# Side-chain preferences of a nanobody against a putative pterin-4-alpha-carbinolamine dehydratase

A binder at this site has to satisfy two kinds of chemistry at once. The target, a putative pterin-4-alpha-carbinolamine dehydratase from Neptunomonas, presents greasy helical leucines beside a loop and strand rich in hydrogen-bonding groups, with charged side chains around both. All structures here are computed, and every outcome reflects a prediction about the interface, not a measured affinity.

Target: MSLEQKTCEACRADAPRVEGDALLHYLEQVSQWTLIDESTEAKISRVYTFADFATAWSFVDKVAALAEAEDHHPKLILEWGKVEVCWWTHKITGLHQNDFICAAKTDRIFAQSTDTES

Starting nanobody: QVKLQESGGGLVQPGESLTLSCAVSVRLDSRNLLGWYRQAPGKQREMVASILYSGRAYYLDSVKGRFTVSRDNTKNTVKLQMNSLKPEDTAIYYCNAFIREGGRNHFYWGQGTQVTVSS

Predicted structure:
């Protein structure tokens, strides 16, 4: 089962972080996402580009709907022609499988939007 | 071209220590995951340790408390301090790096360095 076909699950406060070999395998599956490891917690981020603000905004709405459906919520930065999406899990101060599931689904949403507009 | 070069392997007695070092040919930053794998004859390669930019490290259970991974982001090196070595630690040790290049993540390996702990 590919990541985009999975559903996020409730994350317990004592859930183990995605680390080591598992982290590498997930990063390979979401190869366009950037690992960001700063002093507080590890995150993954991707910047998507669009023709204008309205198209970027439509993408944000779809990602927000995904977040509500999965009960897992990202940081979203909307600019003219750009959206940055950042996933991580506050409860464990780092990365959980849910973050990679949601990253893969975010990529799917983007791919569908570009197919529709081509 | 990203290149990884290990050094510091050798032959030691049980209970002794070794420090492995790996030089990485590109600048390290917060997007890199660095680490060490090992492969003993007839066995599958296994991750021994990995380290994030922040210094957060993961260790294989059998080496926890004995091995310490570290990285120097200004000198582009990653090190593995191996203490209390056991015959079971005998393997070829590979440095590895997960590095973002051209908008994608790539996985690189060194050539390996032999560590032998006499039985």
């Amino acid at each position: 089962m590919s990541l985009e076909q999975k559903t996020c699950e409730a994350c317990r406060a004592d859930a183990p972080r995605v680390e080591g070999d598992a982290l590498l395998h997930y990063l390979e599956q979401v190869s366009q996402w950037t690992l960001i490891d700063e002093s507080t917690e590890a995150k993954i981020s991707r910047v998507y580009t669009f023709a204008d603000f309205a198209t970027a905004w439509s993408f944000v709405d779809k990602v927000a709907a995904l977040a509500e459906a999965e009960d897992h919520h990202p940081k979203l930065i909307l600019e003219w022609g750009k959206v940055e999406v950042c996933w991580w899990t506050h409860k464990i101060t780092g990365l959980h499988q849910n973050d990679f599931i949601c990253a893969a689904k975010t990529d799917r949403i983007f791919a569908q939007s570009t197919d529709t507009e081509s | 071209q990203v290149k990884l070069q290990e050094s510091g392997g050798g032959l030691v007695q049980p209970g002794e220590s070794l420090t492995l070092s790996c030089a990485v040919s590109v600048r390290l930053d917060s997007r890199n995951l660095l680490g060490w794998y090992r492969q003993a004859p007839g066995k599958q390669r296994e991750m021994v340790a990995s380290i994030l930019y922040s210094g957060r490290a993961y260790y294989l259970d059998s080496v926890k408390g004995r091995f310490t991974v570290s990285r120097d982001n200004t000198k582009n090196t990653v090190k593995l301090q191996m203490n209390s070595l056991k015959p079971e630690d005998t393997a070829i040790y590979y440095c590895n790096a997960f590095i973002r290049e051209g908008g994608r993540n790539h996985f690189y390996w060194g050539q390996g360095t032999q560590v032998t702990v006499s039985s």

Numbering runs sequentially along each chain and follows no antibody scheme. Target residues are always identified as such, and all others belong to the nanobody. Each mutant is made from and compared with the reference, the best design up to that point.

## The flanks of the target strand

With isoleucine in place of Arg56, predicted affinity falls. This CDR2 arginine lies near target Arg17, so removing its charge might seem to relieve a repulsion, yet the mutant has no reliably modelled pose. A branched hydrocarbon may suit these polar surroundings poorly, although the contacts do not settle the cause. Arg56 stays.

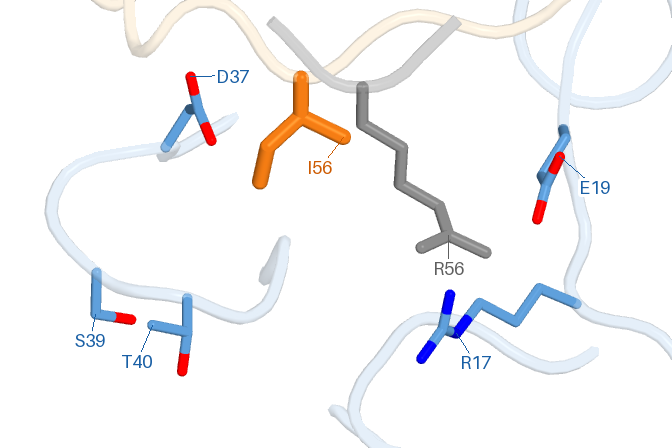
Isoleucine in place of Arg56 near target Arg17, Glu19 and Asp37, with the old side chain gray, the new one orange and target residues blue. In every panel, a dashed line is a polar contact in that particular model; the discussion ignores those that don't recur across predictions.

Phenylalanine in place of Arg100 is predicted to improve binding. The CDR3 arginine hydrogen-bonds to the backbone of target Gln32 and Trp33, and both bonds to and rests against target Thr34. Phenylalanine gives up the hydrogen bonds and packs along the same stretch. A broad ring probably covers this surface well without the cost of stripping water from a charge. This mutant becomes the reference.

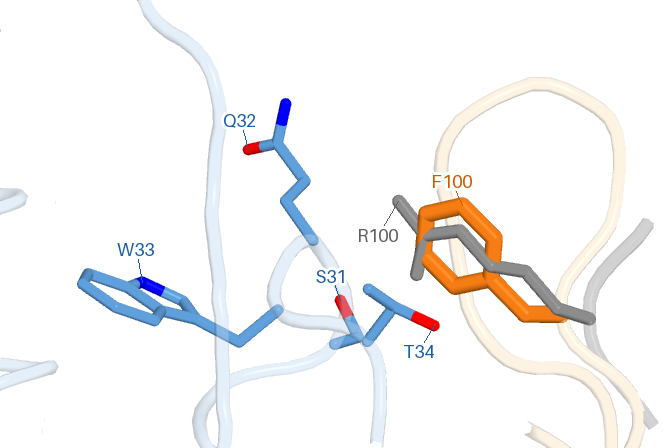
Phenylalanine in place of Arg100, beside target Gln32, Trp33 and Thr34.

Threonine in place of Ser30, in CDR1, is predicted to be neutral. Both residues form a main-chain hydrogen bond with target Asp37, which needs no particular side chain. Threonine adds packing against that aspartate, Arg31 reaches target Leu35, and Arg56 forms a salt bridge with target Asp37, all without net advantage. Serine is kept.

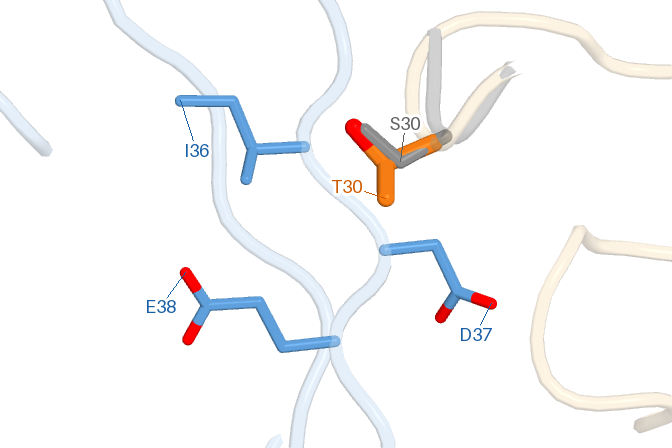
Threonine in place of Ser30, near target Ile36, Asp37 and Glu38.

Tryptophan in place of Arg31, together with alanine in place of Asn105, is predicted to impair binding severely. In the reference, Arg31 packs against target Thr34, while Asn105 in CDR3 hydrogen-bonds to the backbone of target Ser31 and Trp33. The mutant yields no trustworthy pose and is discarded. Alanine lacks the amide for such bonding and tryptophan may crowd the strand, but their effects cannot be separated.

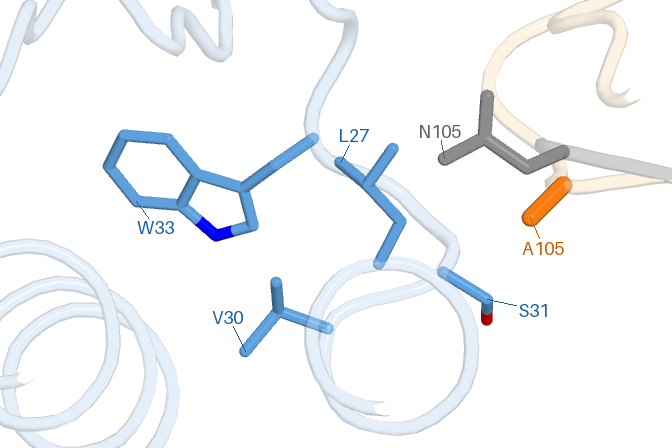
Alanine in place of Asn105, with the mutant laid onto the reference pose near target Leu27, Val30, Ser31 and Trp33.

Methionine in place of Leu52 leaves predicted affinity essentially unchanged. Either side chain at this CDR2 position lies against target Asp37, so one flexible nonpolar group appears to serve as well as a branched one of similar size. Leucine remains.

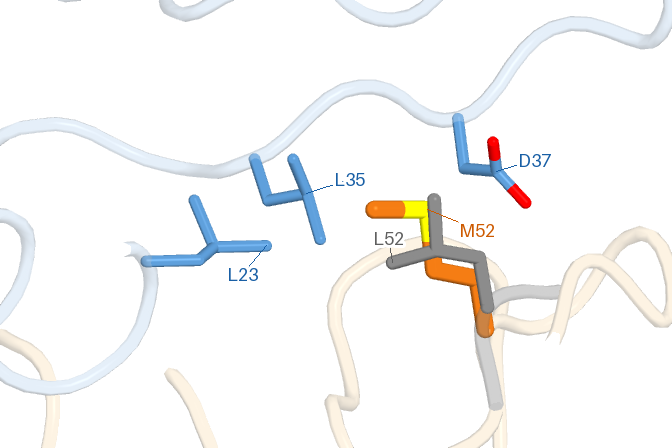
Methionine in place of Leu52, near target Leu23, Leu35 and Asp37.

## The helix face and the CDR1 edge

Predicted affinity rises with leucine in place of Phe107. Both side chains at this CDR3 position pack against target Leu24 on the helix. Elsewhere, framework residues Tyr37 and Met47 lose their packing with that leucine, and Arg56 trades its proximity to target Arg17 for a salt bridge to target Asp37. The smaller side chain may let the nanobody settle more comfortably. The salt bridge is a doubtful explanation, since it also appears in the neutral Thr30 mutant. Leu107 joins Phe100 in the reference.

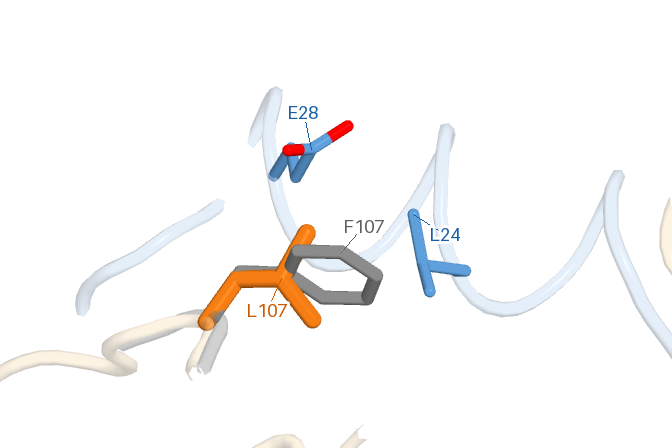
Leucine in place of Phe107, facing target Leu24 and Glu28.

Arginine in place of Ser30, combined with asparagine in place of Phe98, is predicted to be beneficial. In the current reference Ser30 only grazes the target strand, whereas Arg30 makes the main-chain hydrogen bond with target Asp37 and a further bond to its backbone. In CDR3, Phe98 rests on target Leu27 and Glu28, while the smaller Asn98 meets target Leu24. Tyr37 regains target Leu24 and Tyr53 packs against target Asp37, although Arg56 loses its salt bridge and returns to the vicinity of target Arg17. A firmer hold on the strand or a better fit on the helix could account for the gain, and neither substitution can take sole credit. Both are carried forward.

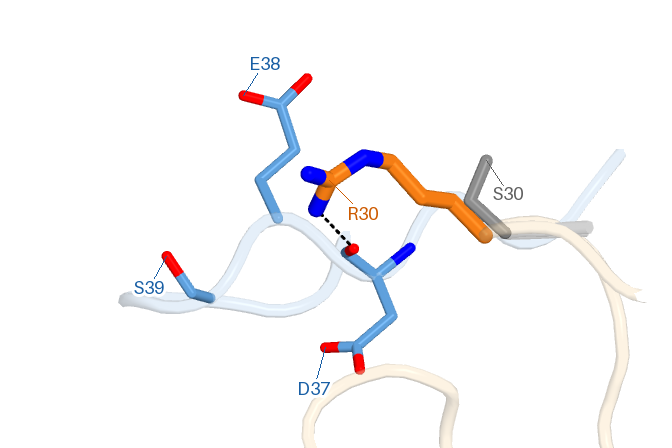
Arginine in place of Ser30, beside target Asp37, Glu38 and Ser39.

Lysine in place of Arg30 makes no appreciable difference to predicted binding. It preserves the positive charge and the main-chain bond with target Asp37 but lacks arginine's additional backbone bond, which therefore seems dispensable. The reference retains arginine.

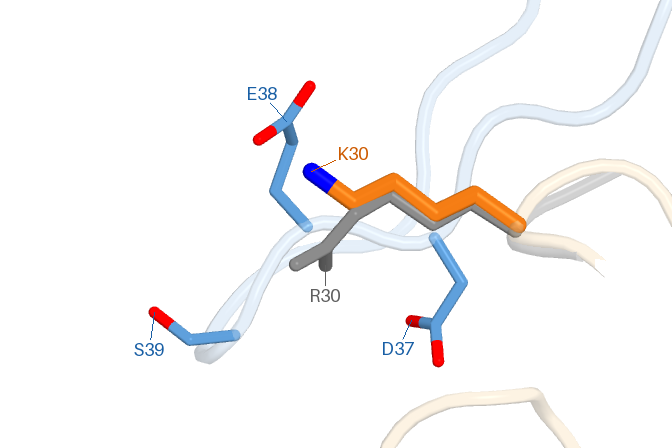
Lysine in place of Arg30, beside target Asp37, Glu38 and Ser39.

## CDR2 and CDR3 along the loop and strand

Predicted affinity falls sharply with alanine in place of Ser50 and asparagine in place of Tyr53. Ser50 only brushes target Gly20, but Tyr53 packs against target Asp37 and bonds to it through the main chain. Neither replacement keeps a consistent contact. Arg30 gains a salt bridge to target Glu38 while losing a bond to the backbone of target Asp37, and Arg31 leaves target Thr34. Loss of the tyrosine plausibly loosens the hold on the strand, though the alanine may contribute. The pair is rejected.

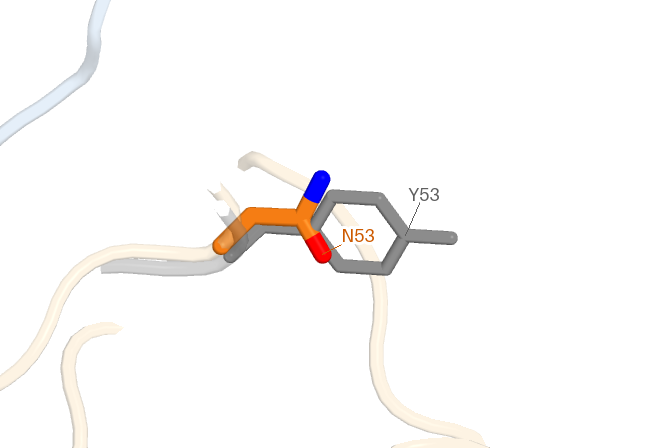
Asparagine in place of Tyr53, with the previous nanobody laid onto the new pose and no target residue near enough to be drawn.

Leucine in place of Phe100 is predicted to diminish binding greatly. The ring spans target Gln32, Trp33 and Thr34, whereas leucine reaches only the threonine. Asn105 also loses a hydrogen bond to the backbone of target Leu27. New packing of Arg104 on target Gln32 and the return of the Arg56 salt bridge do not compensate. Taken with the earlier arginine, this suggests that the position needs reach and a broad flat face, and that hydrophobicity alone is insufficient. Phe100 stays.

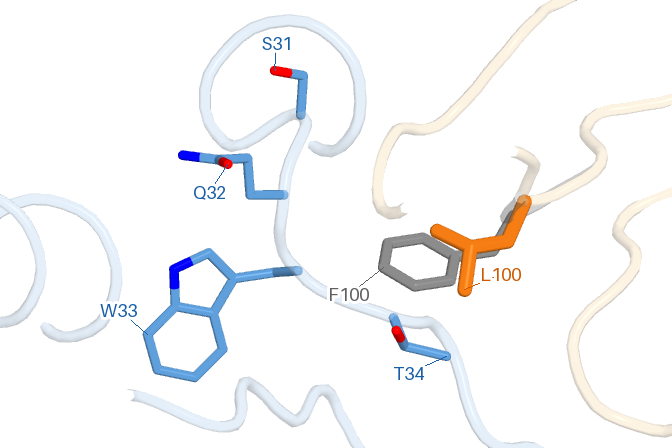
Leucine in place of Phe100, beside target Gln32, Trp33 and Thr34.

Alanine in place of Gly103 has little effect on predicted affinity. Both residues at this CDR3 position make only glancing contact with target Ser31 and Gln32, so the added methyl group has little to pack against. It is not adopted.

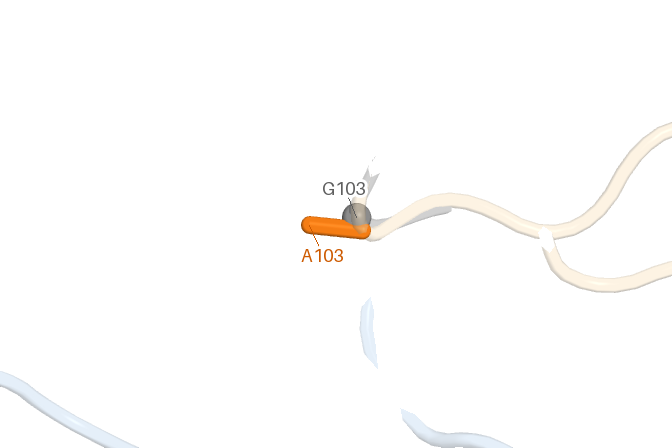
Alanine in place of Gly103, with no target residue close enough to be drawn.

## Around the helical leucines and the interface rim

Aspartate in place of Leu33, paired with tryptophan in place of Arg56, is predicted to be strongly deleterious. In the reference, Leu33 of CDR1 packs against target Leu23 and Leu24, and Arg56 lies against target Arg17 despite their like charges. The mutant cannot be placed with confidence and is dropped. Burying a carboxylate against leucines should be costly, but the other substitution at position 56 also left the pose uncertain, so either change could be responsible.

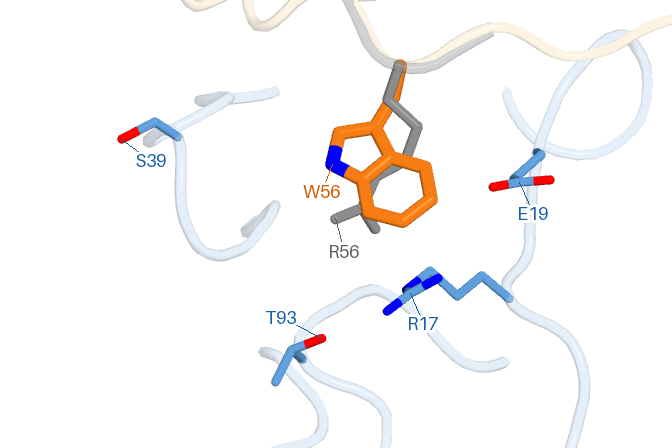
Tryptophan in place of Arg56, with the mutant laid onto the reference pose near target Arg17, Glu19, Ser39 and Thr93.

Tyrosine in place of Leu52, along with leucine in place of Asn98, is predicted to be neutral. Leu52 packs only on target Asp37, while tyrosine also reaches target Glu19, Leu23, Leu35 and Ala42 and hydrogen-bonds to the glutamate. Leu98 meets target Leu24, as asparagine does. However, Met47 loses target Gly20 and Asp21, and Asn105 loses its bond to the backbone of target Leu27. These losses may offset the tyrosine's wider reach, and the reference is unchanged.

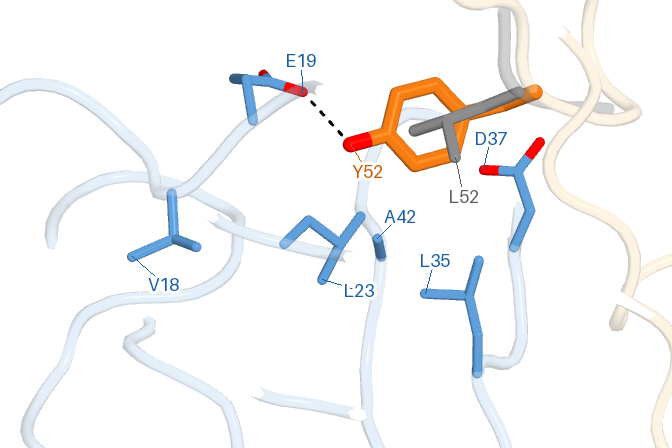
Tyrosine in place of Leu52, among target Glu19, Leu23, Leu35, Asp37 and Ala42.

Predicted affinity holds steady with arginine in place of Gly103. Even this long, charged side chain scarcely meets target Ser31 and Gln32. Like the alanine result, this suggests a position that faces mostly solvent. Glycine is retained.

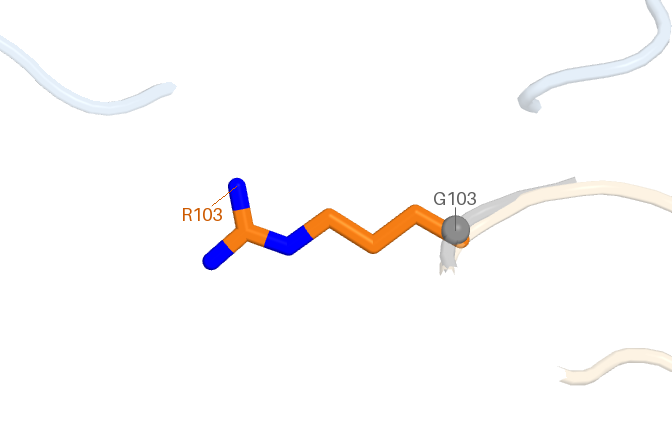
Arginine in place of Gly103, with no target residue close enough to be drawn.

Lysine in place of Asn32, together with glycine in place of Ser50, is predicted to impair binding markedly. The original residues lie at the margins of target Leu35 and Gly20, respectively, and neither replacement makes a persistent contact. Such small contact losses do not explain the outcome. The original residues may support the shapes of CDR1 and CDR2, and both are kept.

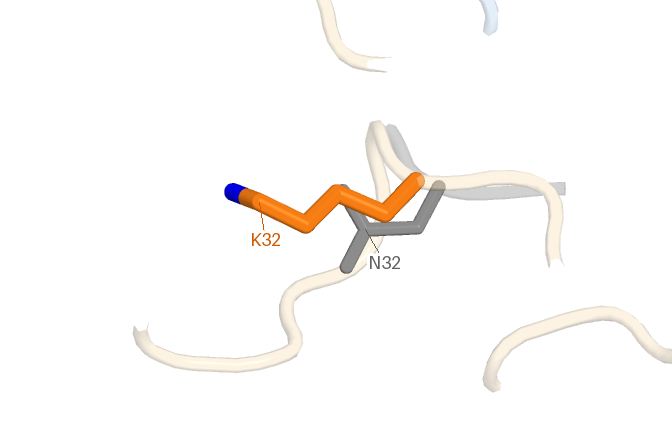
Lysine in place of Asn32, with no target residue close enough to be drawn.

Phenylalanine in place of Leu33 neither boosts nor diminishes predicted binding appreciably. The ring maintains leucine's packing on target Leu23 and Leu24 and extends to target Gly20. Arg56 moves away from target Arg17, forming a salt bridge with target Asp37 and hydrogen bonds to the backbone of target Glu38 and Ser39, while Tyr53 loses its packing on target Asp37. The patch evidently accommodates a larger nonpolar group without rewarding it, and leucine stays.

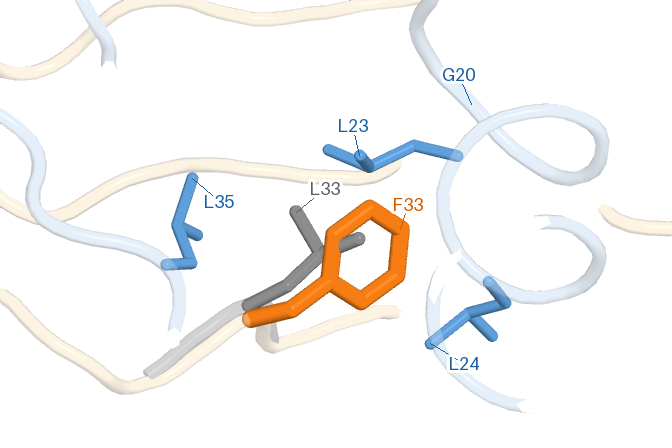
Phenylalanine in place of Leu33, facing target Gly20, Leu23, Leu24 and Leu35.

## The interface as a whole

The best design carries Arg30, Asn98, Phe100 and Leu107. Its interface is modelled with confidence, and its predicted binding is far better than that of the starting nanobody.

Final nanobody: QVKLQESGGGLVQPGESLTLSCAVSVRLDRRNLLGWYRQAPGKQREMVASILYSGRAYYLDSVKGRFTVSRDNTKNTVKLQMNSLKPEDTAIYYCNANIFEGGRNHLYWGQGTQVTVSS

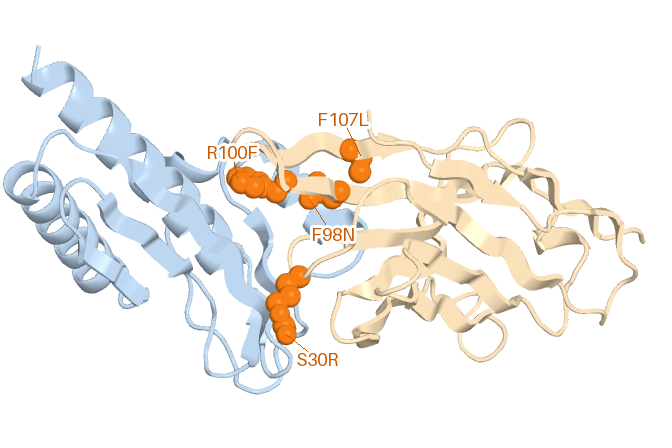
The final complex, with the target pale blue, the nanobody pale orange and the side chains that differ from the start as orange spheres.

Against target Gln32, Trp33 and Thr34, the predictions favor an aromatic ring at position 100, ahead of either arginine or leucine. Over target Leu23 and Leu24, they favor a nonpolar residue at position 33, either leucine or phenylalanine, and leucine over phenylalanine at position 107. Position 98 accommodates asparagine or, alongside Tyr52, leucine. Framework Tyr37 and Met47 complete this face around target Asp21.

Polar anchoring in the favored model comes from Asn105, which bonds to the backbone of target Leu27, Ser31 and Trp33, and from Arg30, Tyr53 and Ser54, which bond to target Asp37. Arginine and lysine serve equally at position 30, and positions 52 and 103 tolerate varied side chains.

The predictions disfavor a hydrophobic replacement for Arg56, despite the neighboring positive charge on the target. Paired substitutions also counsel caution about placing a charge at position 33, shortening Tyr53 or Asn105, or disturbing Arg31, Asn32 or Ser50, although none of these effects is isolated. An extra salt bridge or a wider set of contacts does not by itself signal better predicted binding at this site.